Client: The target is a PTS EIIA type-4 domain-containing protein from Bacillota: MERDNTILIVTHGNIGKELLDSASMFIKIEQQVHVIGLYADDDINDVHKKVENFISHHDAVLILTDLLSGATTRIAALSLQYPQVEVITGMNLVMLISAIRESLNYDVKTLAAVVKKTAVEDIVNVRKRIDDEE

The starting minibinder is: MNEEELKLLEKEKENMEEQLELAFERYEETKEELKNADPNDKEKREELMNKAKTLQKLMIFIAKDLEDVEEEMEELQ

The predicted pose of the binder on its target:
Amino acid sequence: MERDNTILIVTHGNIGKELLDSASMFIKIEQQVHVIGLYADDDINDVHKKVENFISHHDAVLILTDLLSGATTRIAALSLQYPQVEVITGMNLVMLISAIRESLNYDVKTLAAVVKKTAVEDIVNVRKRIDDEE
Amino acid sequence: MNEEELKLLEKEKENMEEQLELAFERYEETKEELKNADPNDKEKREELMNKAKTLQKLMIFIAKDLEDVEEEMEELQ
Repeated sequence: MERDNTILIVTHGNIGKELLDSASMFIKIEQQVHVIGLYADDDINDVHKKVENFISHHDAVLILTDLLSGATTRIAALSLQYPQVEVITGMNLVMLISAIRESLNYDVKTLAAVVKKTAVEDIVNVRKRIDDEE
Repeated sequence: MNEEELKLLEKEKENMEEQLELAFERYEETKEELKNADPNDKEKREELMNKAKTLQKLMIFIAKDLEDVEEEMEELQ
């Protein structure tokens, strides 16, 4: 149970698909990753149903979204009614890579914490980083 | 420029309103399930109570975002 996590990417438009394509430049992507995009002409209720249906077929799901205050996060957050679901917002490439790499190593709550920490720590002002490292 | 921005915000507001309604419907369904649950099945009752609490918190979260969008739209008008 604690090692059978599925990664679900929920983003506005093609962000999730393009990030997943880019992640393949760094890691081999297995069947544990799925993408659902929200597009301007979508019925929001249909996208909610699609996400709910996906979650119903998996034991534990880590959902990665693009914006905290966005429709995608509200879609994902509805699934927090299920205790085996976690949601991390503000996805960047390293978050996705770490989620895939670590998906078999942790339960979903720990995985969520690990990928959030990794993603946040990768966000730096490069000028300041260079100045601090001799 | 304001008119185009207002149209985008109106769509976002419509999505938020629909999502709030969905959360509310799920919350009401969960309350009905709890009402009908076996009073001696403590595990199931706790599961449903936690689900309802999460849905209630989600409604508050969406309502706050909705308030923010409505304020932004007012500023553009």

Consultant: The structures and binding effects here are computed, not measured, and may be mistaken.

Client: The first mutant combines N15E, L22F and L58F in the binder. What happens?

Consultant: N15 grazes the target's I44, L22 rests on its H48 and L78, and L58 on its A77 and L78. Together the mutations are expected to reduce affinity sharply. No reliable bound structure emerges. Two larger rings may crowd the interface, but no single mutation can be blamed.

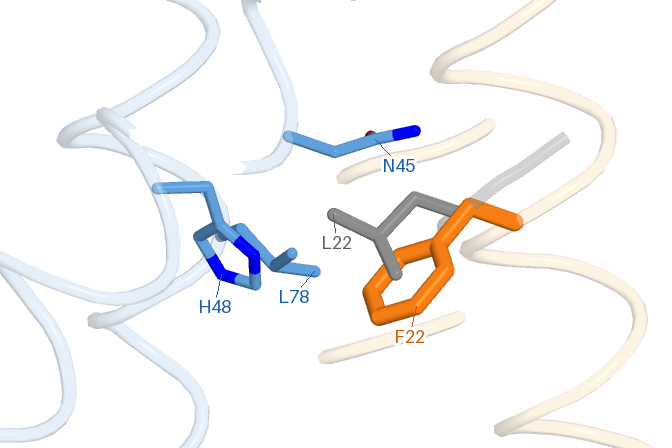
L22F near target N45, H48 and L78, with the old side chain gray, the new one orange and target residues blue. In every panel, a dashed line is a polar contact in that particular model; the description keeps to bonds found in a majority of the models.

Client: What about M16A?

Consultant: M16, in the binder's first helix, lies against the target's R74. A large gain in affinity is expected, so this mutant becomes the parent, the design that further mutations build on. Alanine only brushes R74, while the binder's D65 now packs against it. The smaller side chain may give the arginine room to settle among its polar partners.

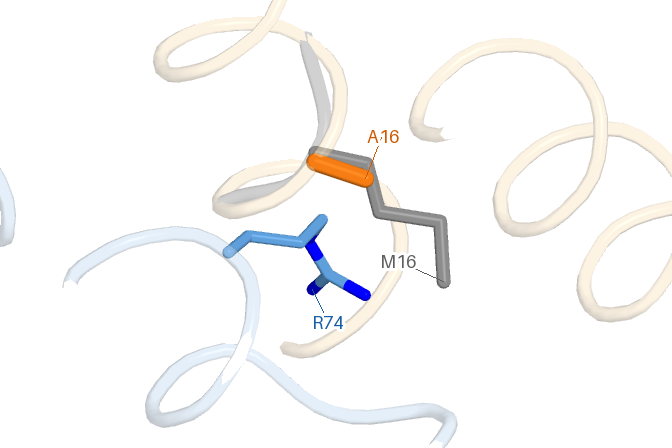
M16A beside target R74.

Client: And L22F alone?

Consultant: L22 sits against the target's H48 and L78. This mutation is expected to reduce affinity. The ring keeps those neighbors and reaches N45, K49 and E52, and binder T54 gains contact with Q81. However, binder N15 loses I44 and F61 loses L68, so the extra bulk may shift the binder out of its fit.

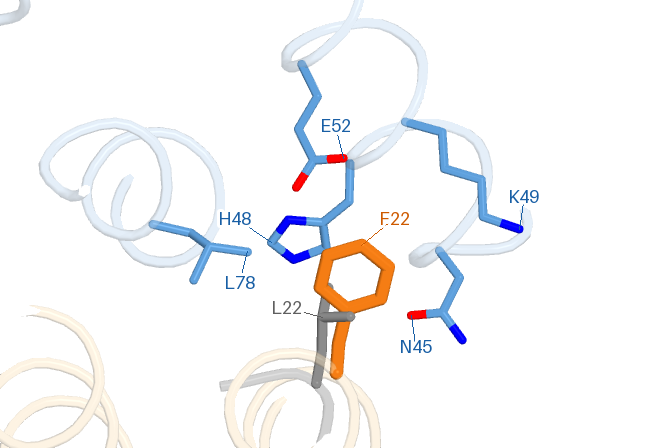
L22F with target N45, H48, K49, E52 and L78.

Client: What does E12K do?

Consultant: The binder's E12 forms a salt bridge with the target's R74. Affinity is expected to fall steeply, and the binder cannot be placed with confidence. The likely cause is that a positive charge now faces the arginine, turning attraction into repulsion.

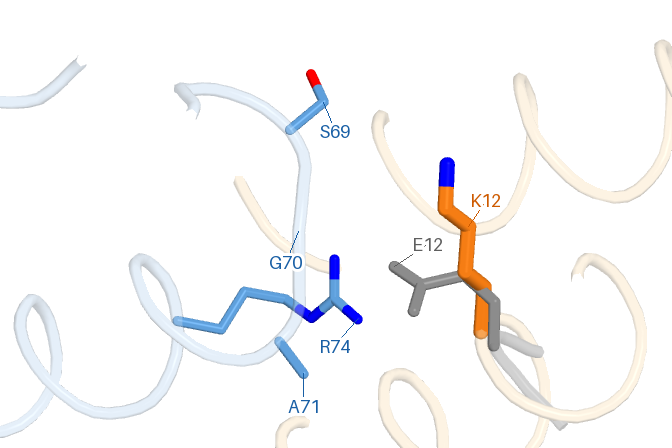
E12K laid onto the parent's pose, near target S69, G70, A71 and R74.

Client: How does D65Q compare with the parent?

Consultant: D65, in the binder's second helix, touches the target's S69 and R74 and forms a salt bridge with the latter. Affinity is expected to stay about the same, and the parent is kept. Glutamine still touches both residues and hydrogen bonds to R74 and the backbone of L68, which may make up for the lost charge pairing.

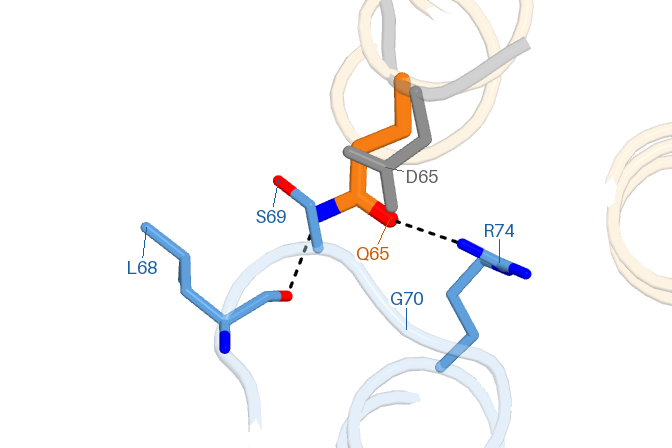
D65Q with target L68, S69, G70 and R74.

Client: What about E12R?

Consultant: This replaces the glutamate paired with the target's R74. It is expected to reduce affinity greatly, with no dependable model of the complex. Arginine offers more hydrogen bond donors than lysine, but both fare alike, which points to positive charge as the problem.

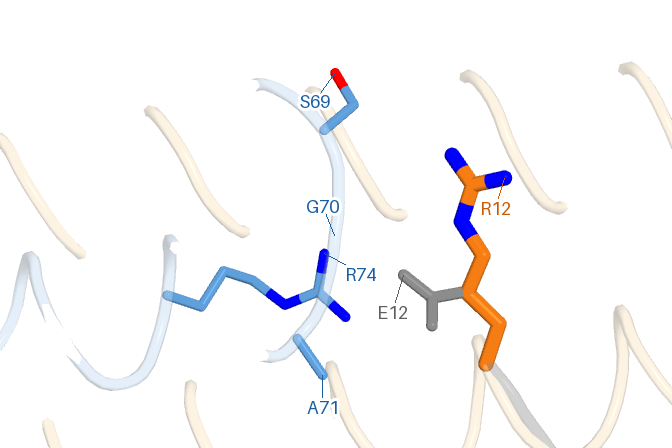
E12R laid onto the parent's pose, near target S69, G70, A71 and R74.

Client: Suppose E12Q, Q19W and L58F come together.

Consultant: E12 pairs with the target's R74, and L58 covers A77 and L78. Q19 nestles among I44, H48, A71 and R74, hydrogen bonding to H48, R74 and the A71 backbone. A severe loss of affinity is expected, and the binding arrangement becomes uncertain. The mutant removes a charge, adds bulk and replaces an amide that can both donate and accept hydrogen bonds. Any of these could be responsible.

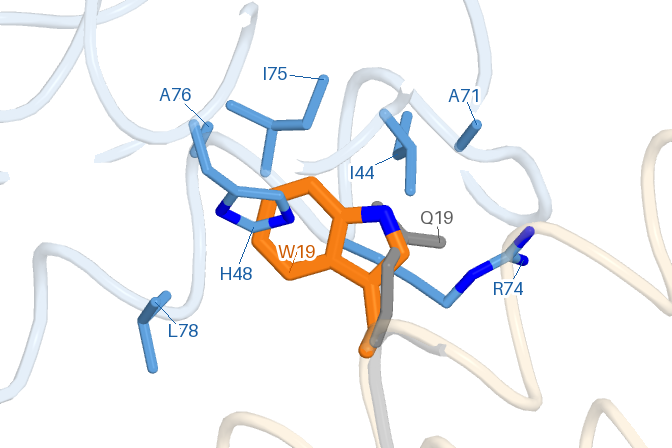
Q19W laid onto the parent's pose, among target I44, H48, A71, R74, I75, A76 and L78.

Client: And A16Y with Q19W and R26N?

Consultant: A16 lightly touches the target's R74, Q19 makes the hydrogen bonds just described, and R26 forms a salt bridge with E52. This set is expected to reduce affinity drastically. Again there is no trustworthy placement. Two aromatic rings a helical turn apart could crowd R74, though the loss of R26 may also matter.

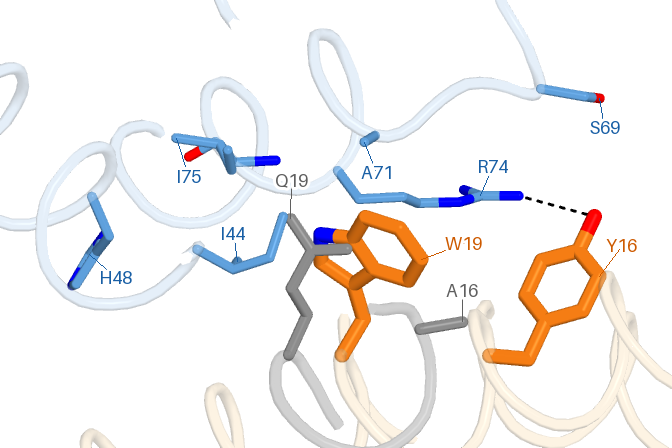
Q19W and A16Y with target I44, H48, S69, A71, R74 and I75.

Client: How about E12D, R26D and K51R?

Consultant: E12 and R26 form salt bridges with the target's R74 and E52, respectively, while K51 leans on Q81. The combination is expected to enhance affinity and becomes the parent. D12 keeps the salt bridge and adds a backbone hydrogen bond with R74, D26 hydrogen bonds to Q81, and R51 stays against Q81. The new bonds may outweigh the costs: D26 lies near the like-charged E52, L22 loses L78, and D65 loses S69. The credit cannot be divided among the mutations.

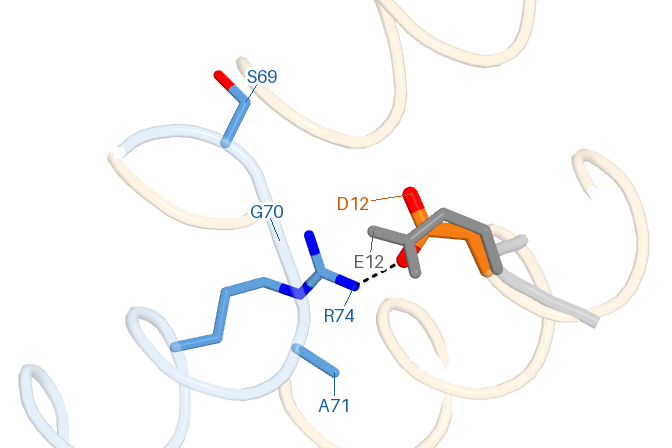
E12D near target S69, G70, A71 and R74.

Client: What follows from D65A?

Consultant: D65 lies against the target's R74 and pairs with its charge. Lower affinity is expected, so D65 stays. Alanine hardly reaches R74, and binder D12 loses its backbone hydrogen bond to that residue. Since glutamine is tolerated in an earlier parent, position 65 seems to need a polar partner for R74, though not necessarily a charged one.

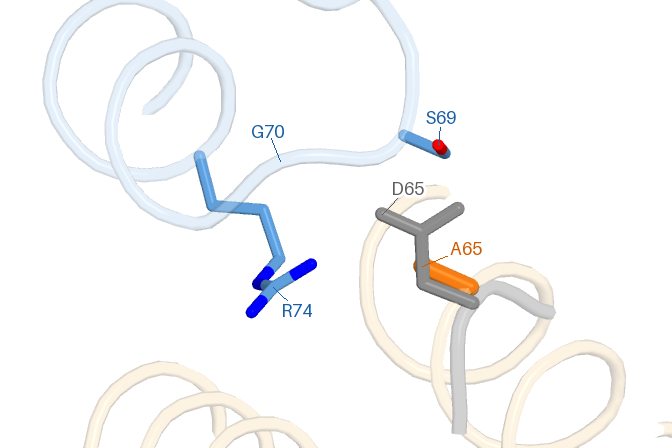
D65A near target S69, G70 and R74.

Client: What about E18K, N50D and M59I?

Consultant: E18 rests on the target's I44, close to the negatively charged D43. N50 and M59 have no lasting contact with the target. These mutations are expected to enhance affinity, and all are carried forward. K18 still rests on I44, positions 50 and 59 remain out of contact, and binder L58 gains L80. Relief of the repulsion with D43 is a plausible reason, but E18K is not tested alone.

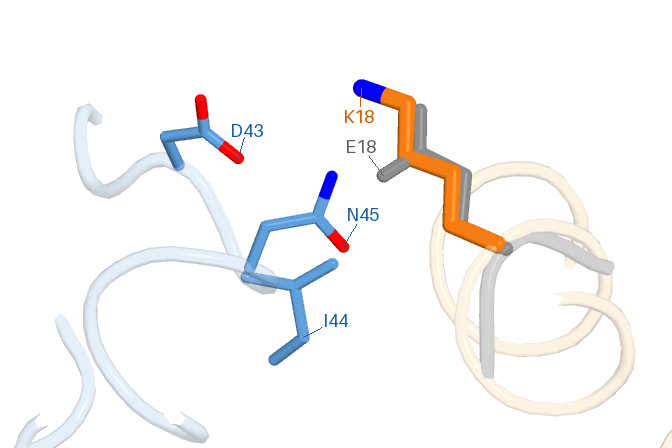
E18K beside target D43, I44 and N45.

Client: And L58V?

Consultant: L58 now sits on the target's A77, L78 and L80. Valine is expected to enhance affinity, making this the new parent. It keeps A77 and L78 but gives up L80, so the contacts alone do not explain the gain. A compact hydrophobic side chain may let the helices fit together more comfortably, which would be consistent with both L58F combinations faring poorly.

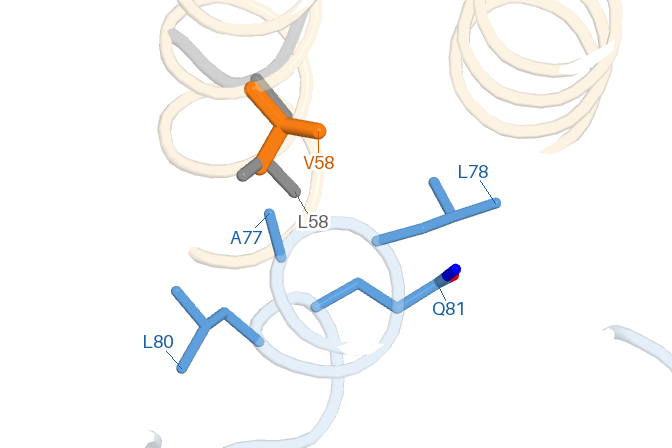
L58V with target A77, L78, L80 and Q81.

Client: What happens with Q19H, A23L and L55I?

Consultant: Q19 hydrogen bonds to the target's H48, R74 and A71 backbone, A23 just reaches L78, and L55 lies on Q81. Affinity is expected to drop a long way, and no convincing complex results. Histidine is polar but may not reproduce glutamine's geometry, and leucine could crowd L78. Every mutant lacking Q19 fares badly, though each carries other mutations too.

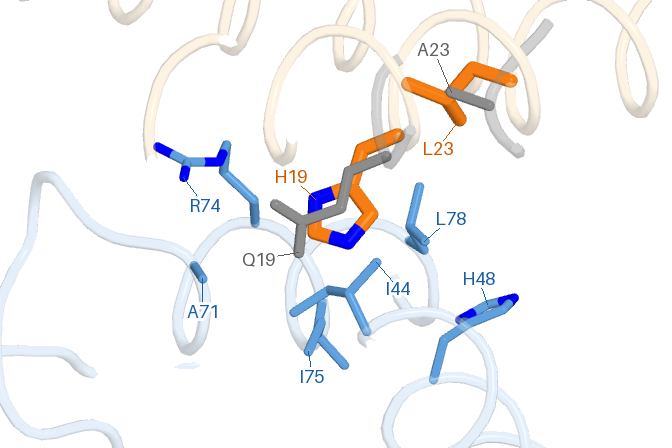
Q19H and A23L with target I44, H48, A71, R74, I75 and L78.

Client: What does M49K do?

Consultant: The binder's M49, in the second helix, makes no sustained contact with the target. Essentially no change in affinity is expected, and the parent stands. Lysine also stays clear of the target, which probably explains why the added charge matters so little.

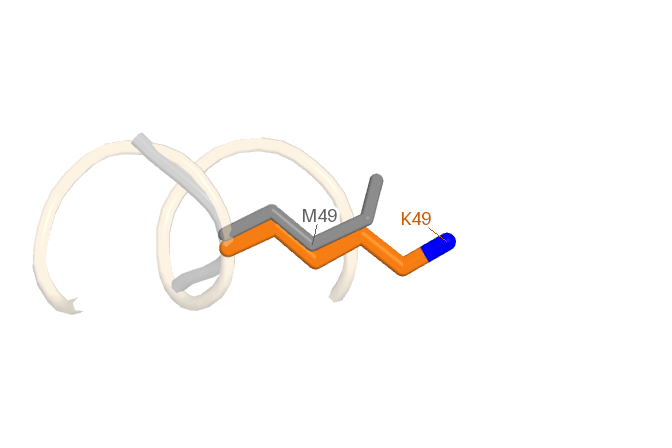
M49K, with no target residue close enough to be drawn.

Client: How about A16E, L22I and D65V?

Consultant: A16 touches the target's R74, L22 now lies on N45 and H48, and D65 has its salt bridge with R74. This mutant is expected to reduce affinity substantially. E16 touches R74 without forming a salt bridge, I22 adds L78 to its neighbors, and V65 loses steady contact altogether. Enlarging residue 16 and removing the polar group at 65 both run against the single-mutation results, so they may contribute, but neither is isolated here.

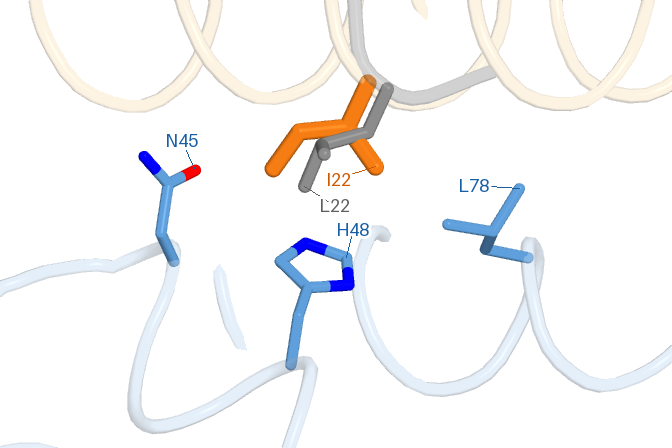
L22I with target N45, H48 and L78.

Client: And D12N, D26E and I62T?

Consultant: D12 holds the target's R74 through a salt bridge and a backbone hydrogen bond, D26 bonds to Q81, and I62 lies against R74. The expected result is reduced affinity, so none is kept. N12 retains hydrogen bonding but lacks the charge, and T62 only skims R74. E26 keeps Q81 and reaches L78, but sits near the negative E52. Although binder L22 regains L78 and D65 bonds to S69, a looser hold on R74 may outweigh these additions.

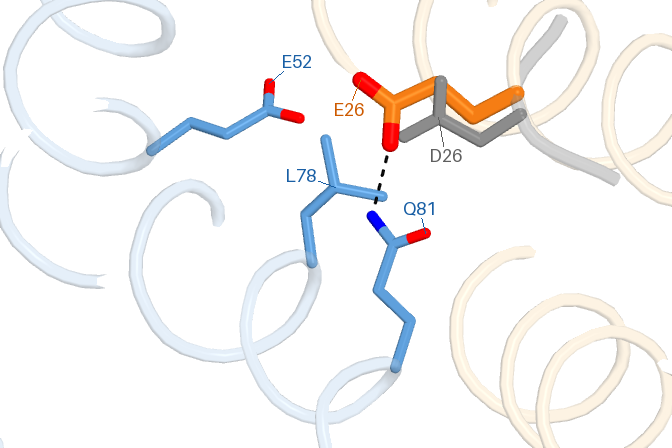
D26E with target E52, L78 and Q81.

Client: Which design is best overall?

Consultant: The L58V mutant, which carries E12D, M16A, E18K, R26D, N50D, K51R, L58V and M59I. Its interface is confidently modelled, and it is expected to have much higher affinity than the starting design.

Its sequence is: MNEEELKLLEKDKENAEKQLELAFEDYEETKEELKNADPNDKEKREELMDRAKTLQKVIIFIAKDLEDVEEEMEELQ

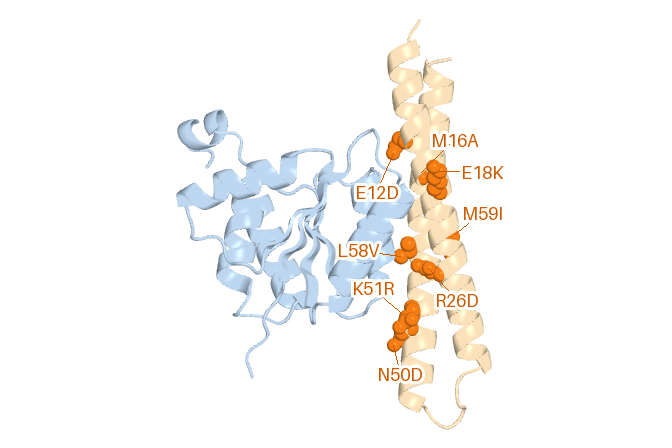
The whole final complex, with the target pale blue, the binder pale orange and side chains that differ from the start as orange spheres.

Client: What does this target want from a binder?

Consultant: The predictions favor a binder built around the target's R74, with an acidic residue at binder position 12, a small one at 16, and aspartate or glutamine at 65. I62 lies against the same arginine, and glutamine at 19 links it to H48 and the A71 backbone.

Alongside, they favor moderately sized hydrophobic residues: leucine at 22 against the target's N45 and H48, and valine at 58 on A77 and L78. Binder F61 covers L68, T73 and A77, and T54 meets L80, though neither is varied. At the edges, K18 rests on I44, while D26, R51 and L55 meet Q81. Support for these edge choices comes only from combinations.

The predictions argue against positive charge at 12, methionine at 16, phenylalanine at 22 and alanine at 65. Replacing Q19 or putting an aromatic ring at 16 or 58 also looks risky, though those mutations never appear alone.